Aromatic rings, exposed hydrophobic side chains and charged groups sit side by side on this surface of the Bacillales replication termination protein. The chemical problem is to cover the greasy parts while leaving polar groups either a partner or access to water.

Target sequence: MSEQQSRGFLLKQRAFLKLYLLDIIAKQKGYGSQMLDDLRKEMKEFGYNPTHSEIYKTLHELYKEGIVTREKKIKGEPGVDFQEIVIYQLTDYGVEEAKLFKKQMKVELDRCVGLLNKALHDHYK

Starting minibinder, 93 residues: GLEELMRRLRSMKGPTKADIIRGLIEVLKMYRDGEISKEEAVKGMLFLMDFTGITLNDEDLELLILALAAKVENGYPDKDEMIRFAERALAAQ

Backbone model:
């Protein structure tokens, strides 16, 4: 098998999201809605605004793969300010899979940066 | 509206799949009719998805709700098609 049989132009959005979501979960920096807000804030300066559904799809896949667990809590008063909060935690399996994924993503990020730099060098200097 | 729907669902003893799908249809209709924004509709649908997991532990229904929330969030234009899809799911109960 070649290193990569099927490649998109750059990174898939979901792979990019997974990199950040796994880090946020590993650091235990919040609950579901806070996780979305924090990620959006970080990406705002780059014009990237991931949708709620895309983030939840990514989280659901991580849950289905056994990489994370889900805990559900309620913030606020039911029926008034009710906010369903889902808190994710890495499983033991998930810790190891996150390490492997991070190594794989470094390779993909280096490839993407290289491709973009080639375009810059070819056409602007 | 959306707050009343959420309050009604939370007050139920043993909500059924049909109760959740009816709530989903209500959200989609409020969105179609302009009573709630796209963002409000998505948040209501994500509430229903989480509510489903807590009360029924029904992954298939969670995925159905998430798929429709994705269509709404991405601006899928045929709102009546989404409602008809949810109505067919209700009829299968």
């Amino acid at each position: 098998m070649s290193e990569q049989q099927s490649r998109g132009f750059l990174l898939k959005q979901r792979a990019f999201l997974k990199l950040y979501l796994l880090d946020i979960i590993a650091k235990q920096k919040g609950y579901g809605s806070q996780m979305l807000d924090d990620l959006r804030k970080e990406m705002k300066e780059f014009g990237y605004n991931p949708t709620h559904s895309e983030i939840y799809k990514t989280l659901h896949e991580l849950y289905k793969e056994g990489i994370v667990t889900r805990e559900k809590k309620i913030k606020g008063e039911p029926g008034v300010d009710f906010q369903e909060i889902v808190i994710y935690q890495l499983t033991d399996y998930g810790v190891e899979e996150a390490k492997l994924f991070k190594k794989q993503m470094k390779v993909e990020l280096d490839r993407c940066v290289g491709l973009l730099n080639k375009a810059l060098h070819d056409h602007y200097k | 509206g959306l707050e009343e729907l959420m309050r009604r669902l939370r007050s139920m003893k043993g909500p059924t799949k049909a109760d959740i799908i009816r709530g989903l249809i209500e959200v989609l209709k409020m969105y179609r009719d302009g009573e709630i924004s796209k963002e409000e509709a998505v948040k209501g649908m994500l509430f229903l998805m989480d509510f489903t997991g807590i009360t029924l532990n029904d992954e298939d229904l969670e995925l159905l709700i998430l798929a429709l929330a994705a269509k709404v969030e991405n601006g899928y234009p045929d709102k009546d098609e989404m409602i008809r899809f949810a109505e067919r799911a209700l009829a299968a109960q």

All structures and binding outcomes here are computed, not measured. Each candidate carries replacements in the binder and is compared with the reference, the best design so far.

What is the expected binding outcome of I54→R/A70→S? Probably diminished binding. The pair puts a charge in place of a hydrophobic side chain on helix 3 and adds a hydroxyl on helix 4. Neither this candidate nor the start is placed reliably on the target, so contacts cannot explain the loss.

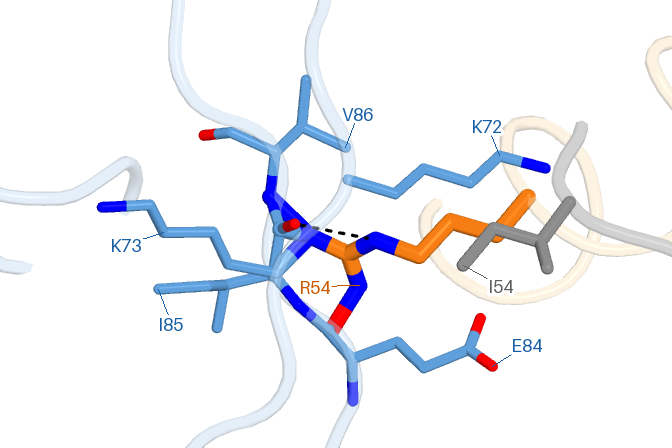
Binder I54→R near target K72, K73, E84, I85 and V86, with the old side chain gray, the new one orange and target residues blue. Each close-up shows one of several predicted models, with close polar atoms joined by dashes; a bond that most other predictions lack is treated as absent in the text.

Does E59→Y/E73→F leave the binder holding the target better or worse than the reference? Worse, by prediction. Two acids on helix 4 become aromatic rings, but without a dependable binding geometry the cause stays open.

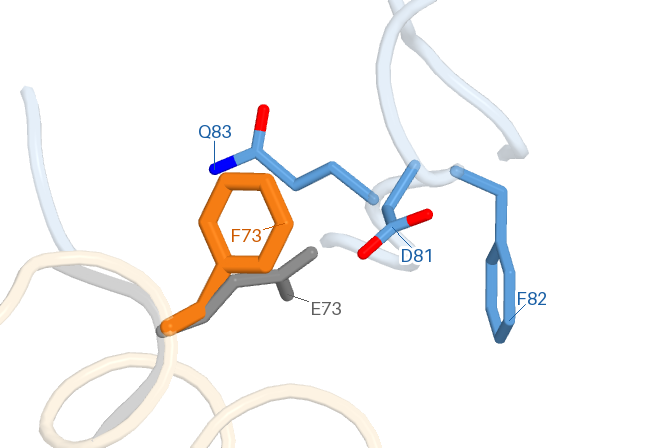
Binder E73→F near target D81, F82 and Q83, with the old binder laid onto the new pose.

Would D50→H outcompete the reference? Plausibly not; they are predicted to be evenly matched. Exchanging this helix 3 carboxylate for an imidazole leaves the binder's placement uncertain.

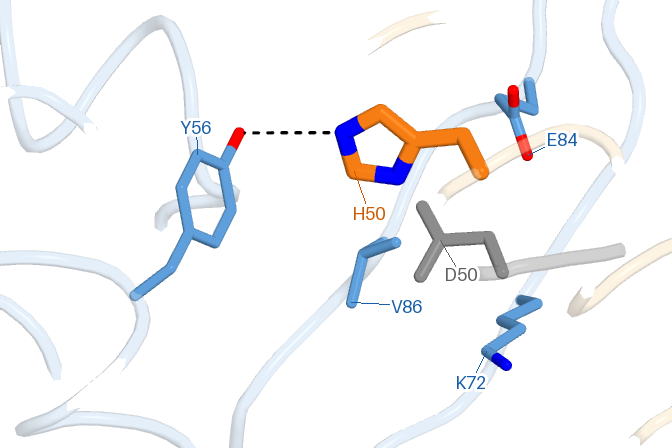
Binder D50→H beside target Y56, K72, E84 and V86.

What should we expect from R7→K/I54→M? Probably unchanged binding. On helix 3, M54 lies against target K72, while K7 on helix 1 finds no lasting partner. The start remains the reference.

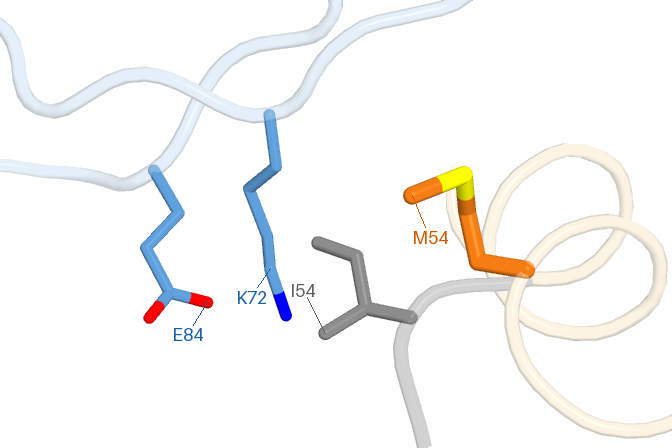
Binder I54→M beside target K72 and E84.

Does the D50→G/E73→Y candidate bind better or worse than the reference? It is predicted to bind worse. Glycine may loosen helix 3, and tyrosine adds bulk to helix 4, but the complex is too uncertain to implicate either.

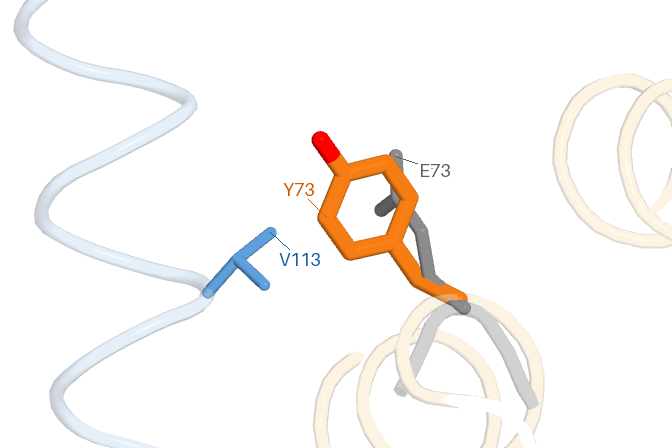
Binder E73→Y near target V113, with the old binder laid onto the new pose.

Would D50→R/E59→Y outcompete the reference for the target? No, it is expected to lose. One acid becomes a base and another an aromatic ring, again with no trustworthy contacts to interpret.

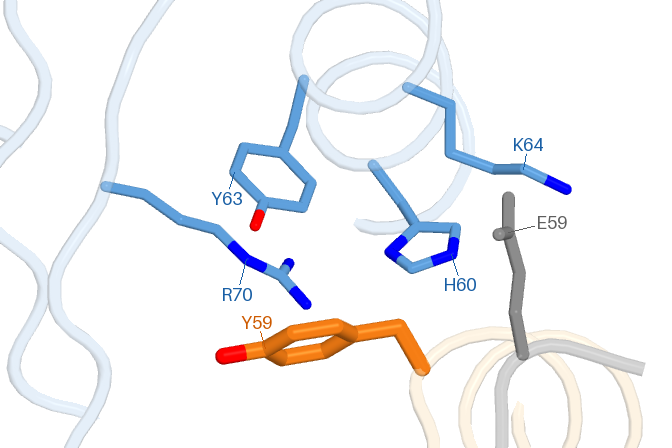
Binder E59→Y beside target H60, Y63, K64 and R70.

What is the predicted effect of M49→I? Probably improved binding, and this becomes the reference. Where the methionine design has no settled position, I49 on helix 3 rests against target Y56. A branched, less flexible hydrophobic side chain may offer that ring a better-defined surface.

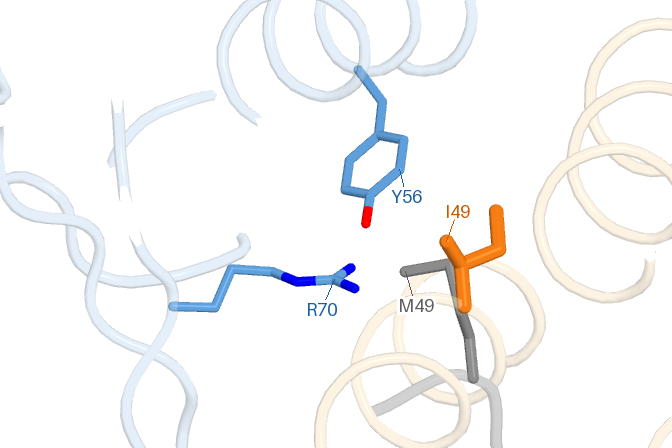
Binder M49→I beside target Y56 and R70.

With L46→S, does the binder hold the target better or worse than the reference? Far worse, as modelled. L46, one turn from I49, also lies against target Y56, and with serine the binder no longer docks reliably. Lost hydrophobic cover for the ring is a likely cause in this design.

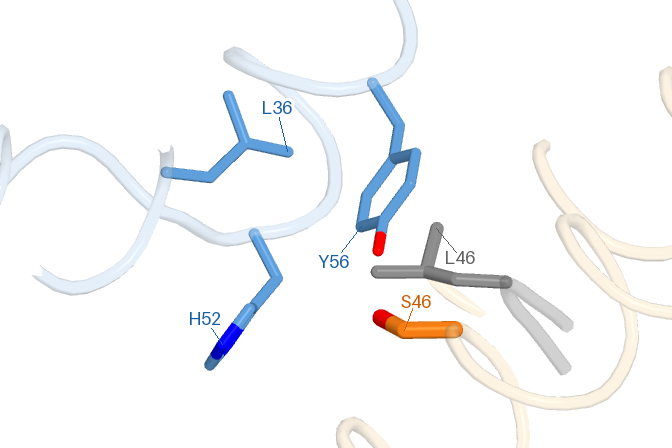
Binder L46→S near target L36, H52 and Y56.

Would A70→L outcompete the reference? No, it is predicted to lose by a wide margin. A70 on helix 4 only grazes target S53, and leucine leaves the placement uncertain. There may be too little room for the larger side chain.

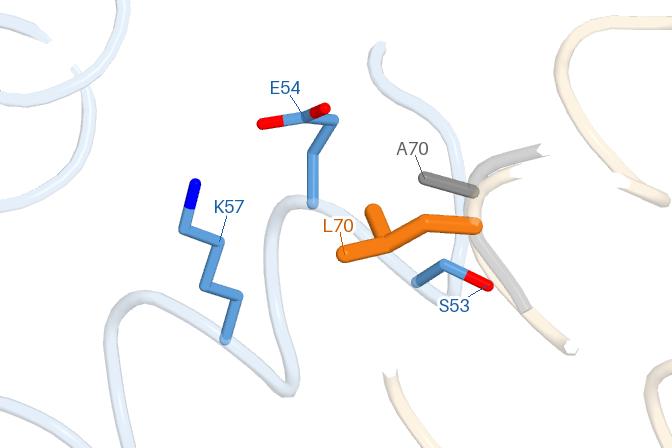
Binder A70→L near target S53, E54 and K57.

What outcome is expected for L46→S/E59→D? Probably diminished binding. In the reference, L46 meets target Y56, and E59 forms a salt bridge with target K64. The candidate has no dependable geometry. Aspartate has a shorter reach, but L46→S is already harmful alone, so E59→D cannot be blamed.

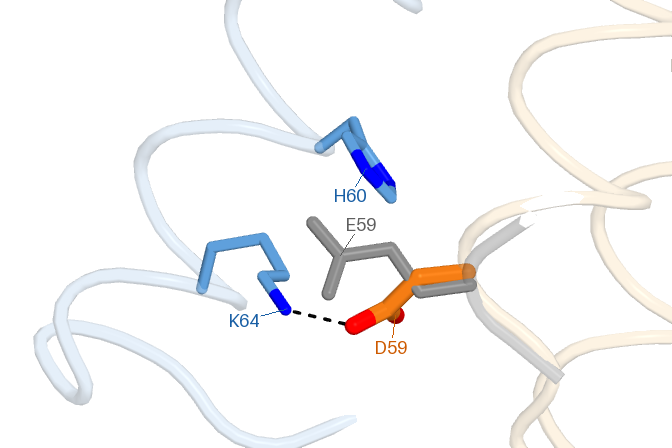
Binder E59→D beside target H60 and K64.

Does I49→A/L66→Q bind better or worse than the reference? Far worse, by prediction. I49 contacts target Y56 from helix 3, while L66 lies against target Y56 and K57 from helix 4. Shrinking one and making the other polar plausibly strips hydrophobic support from the ring. Reliable docking is lost, though the two effects cannot be separated.

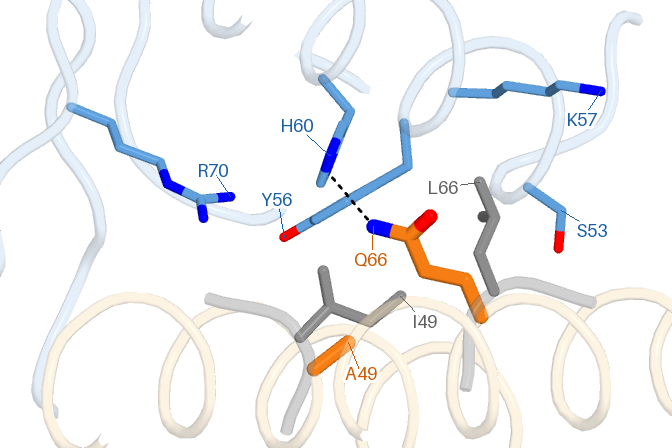
Binder L66→Q and I49→A among target S53, Y56, K57, H60 and R70.

Would L46→S/G53→I outcompete the reference? Yes, by a large predicted margin, and both replacements carry forward. G53 on helix 3 merely brushes target R70, whereas I53 nestles against target R70 and V86. S46 keeps contact with target Y56. Nearby, binder I54 gains contact with target E84 and I85, and binder N57 hydrogen-bonds to target R70. Binder R10, K43 and D50 lose their polar links to the target's E84 backbone, D37 and Y88, respectively.

Because L46→S alone fares so poorly, the gain points to G53→I. Isoleucine probably fills space against the target's strands, and may steady the helix, enough to make L46 dispensable.

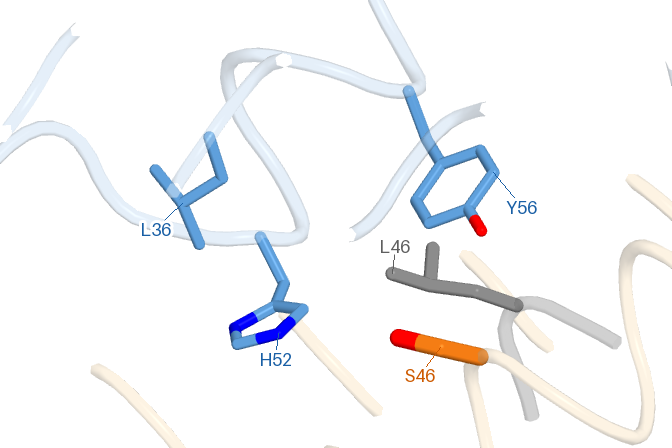
Binder L46→S near target L36, H52 and Y56.

What is the expected outcome of L66→I/E73→D? Probably improved binding, making this the reference. I66 keeps leucine's contacts with target Y56 and K57 but leaves target S53. D73 retains hydrogen bonds to the side chain and backbone of target S53, gives up target H52 and adds a hydrogen bond to target T51. The shorter acid may fit the start of this target helix more neatly. Binder E39 also gains a salt bridge with target R40, and binder E62 meets target H60. Neither replacement can be credited alone.

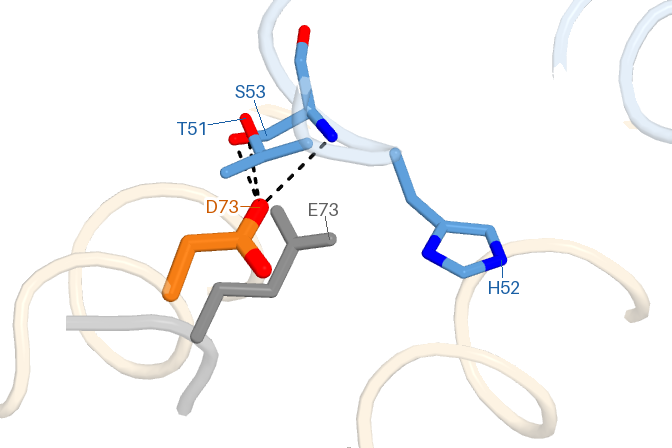
Binder E73→D beside target T51, H52 and S53.

Does A69→L leave the binder with a better or worse grip on the target? Neither; predicted binding looks about equal, so the reference stands. A69 on helix 4 skims target S53, while leucine presses against target H52 and S53. The salt bridge from binder E39 to target R40 disappears, perhaps offsetting the added contact.

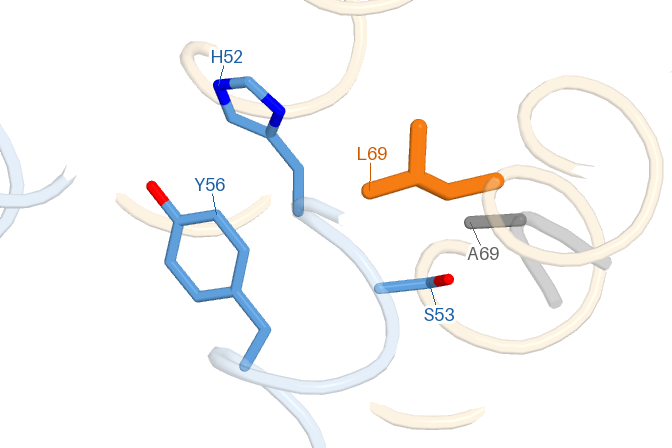
Binder A69→L near target H52, S53 and Y56.

Would L63→E outcompete the reference? Plausibly not; the modelled designs look evenly matched, and L63 stays. Glutamate on helix 4 preserves leucine's contact with target H60, adds a hydrogen bond to it and forms a salt bridge with target K64. Binder N57 and E59 also reach target Y63, and binder I66 reaches target H60. The cost of drawing a charge out of water may cancel these gains.

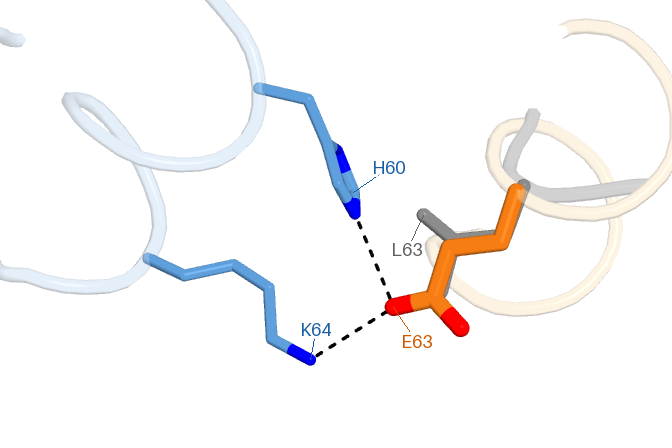
Binder L63→E beside target H60 and K64.

What is predicted for D73→H? Probably diminished binding. Histidine still touches target T51 but loses aspartate's hydrogen bonds to target T51 and S53. Binder I66 picks up target S53, while binder E39 loses its salt bridge to target R40. The ring seems a poor substitute for a compact carboxylate among these hydrogen-bond donors.

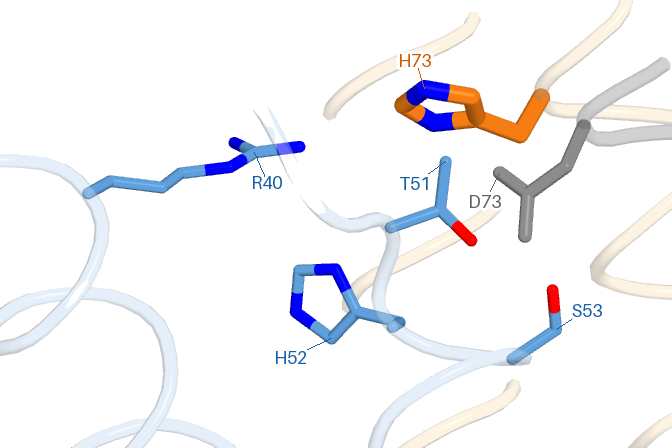
Binder D73→H near target R40, T51, H52 and S53.

The best design overall carries L46→S/M49→I/G53→I/L66→I/E73→D. It has a confidently modelled interface and is predicted to bind far better than the start.

Its sequence: GLEELMRRLRSMKGPTKADIIRGLIEVLKMYRDGEISKEEAVKGMSFLIDFTIITLNDEDLELLIIALAAKVDNGYPDKDEMIRFAERALAAQ

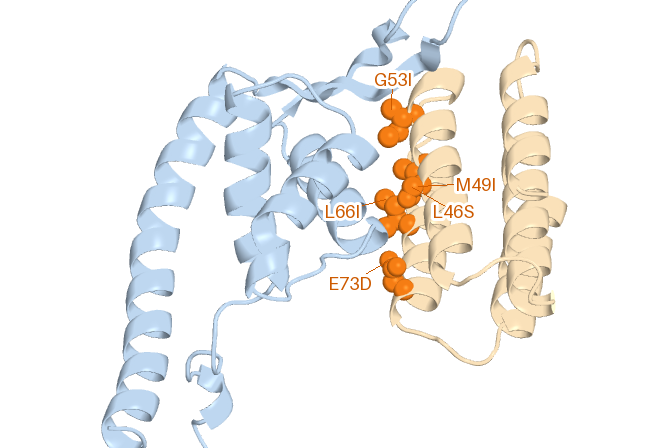
The final complex, with the target pale blue, the binder pale orange and side chains that differ from the start as orange spheres.

The predictions favor a hydrophobic center built from binder helices 3 and 4. Isoleucines at 49 and 66 lie against target Y56, joined by binder S46 and a hydrogen bond from binder D50, while those at 53 and 54 cover the strands around target V86. Polar side chains line the edges: a short acid at binder 73 for target T51 and S53, E39 for target R40, N57 and E62 for target R70, and E59 and E62 for target H60. Binder 63 accepts leucine or glutamate, and 69 alanine or leucine, so extra contacts need not improve predicted binding.

The predictions disfavor leucine's bulk at binder 70, histidine at 73, shrinking 49 while making 66 polar, and serine at 46 without the support of isoleucine at 53.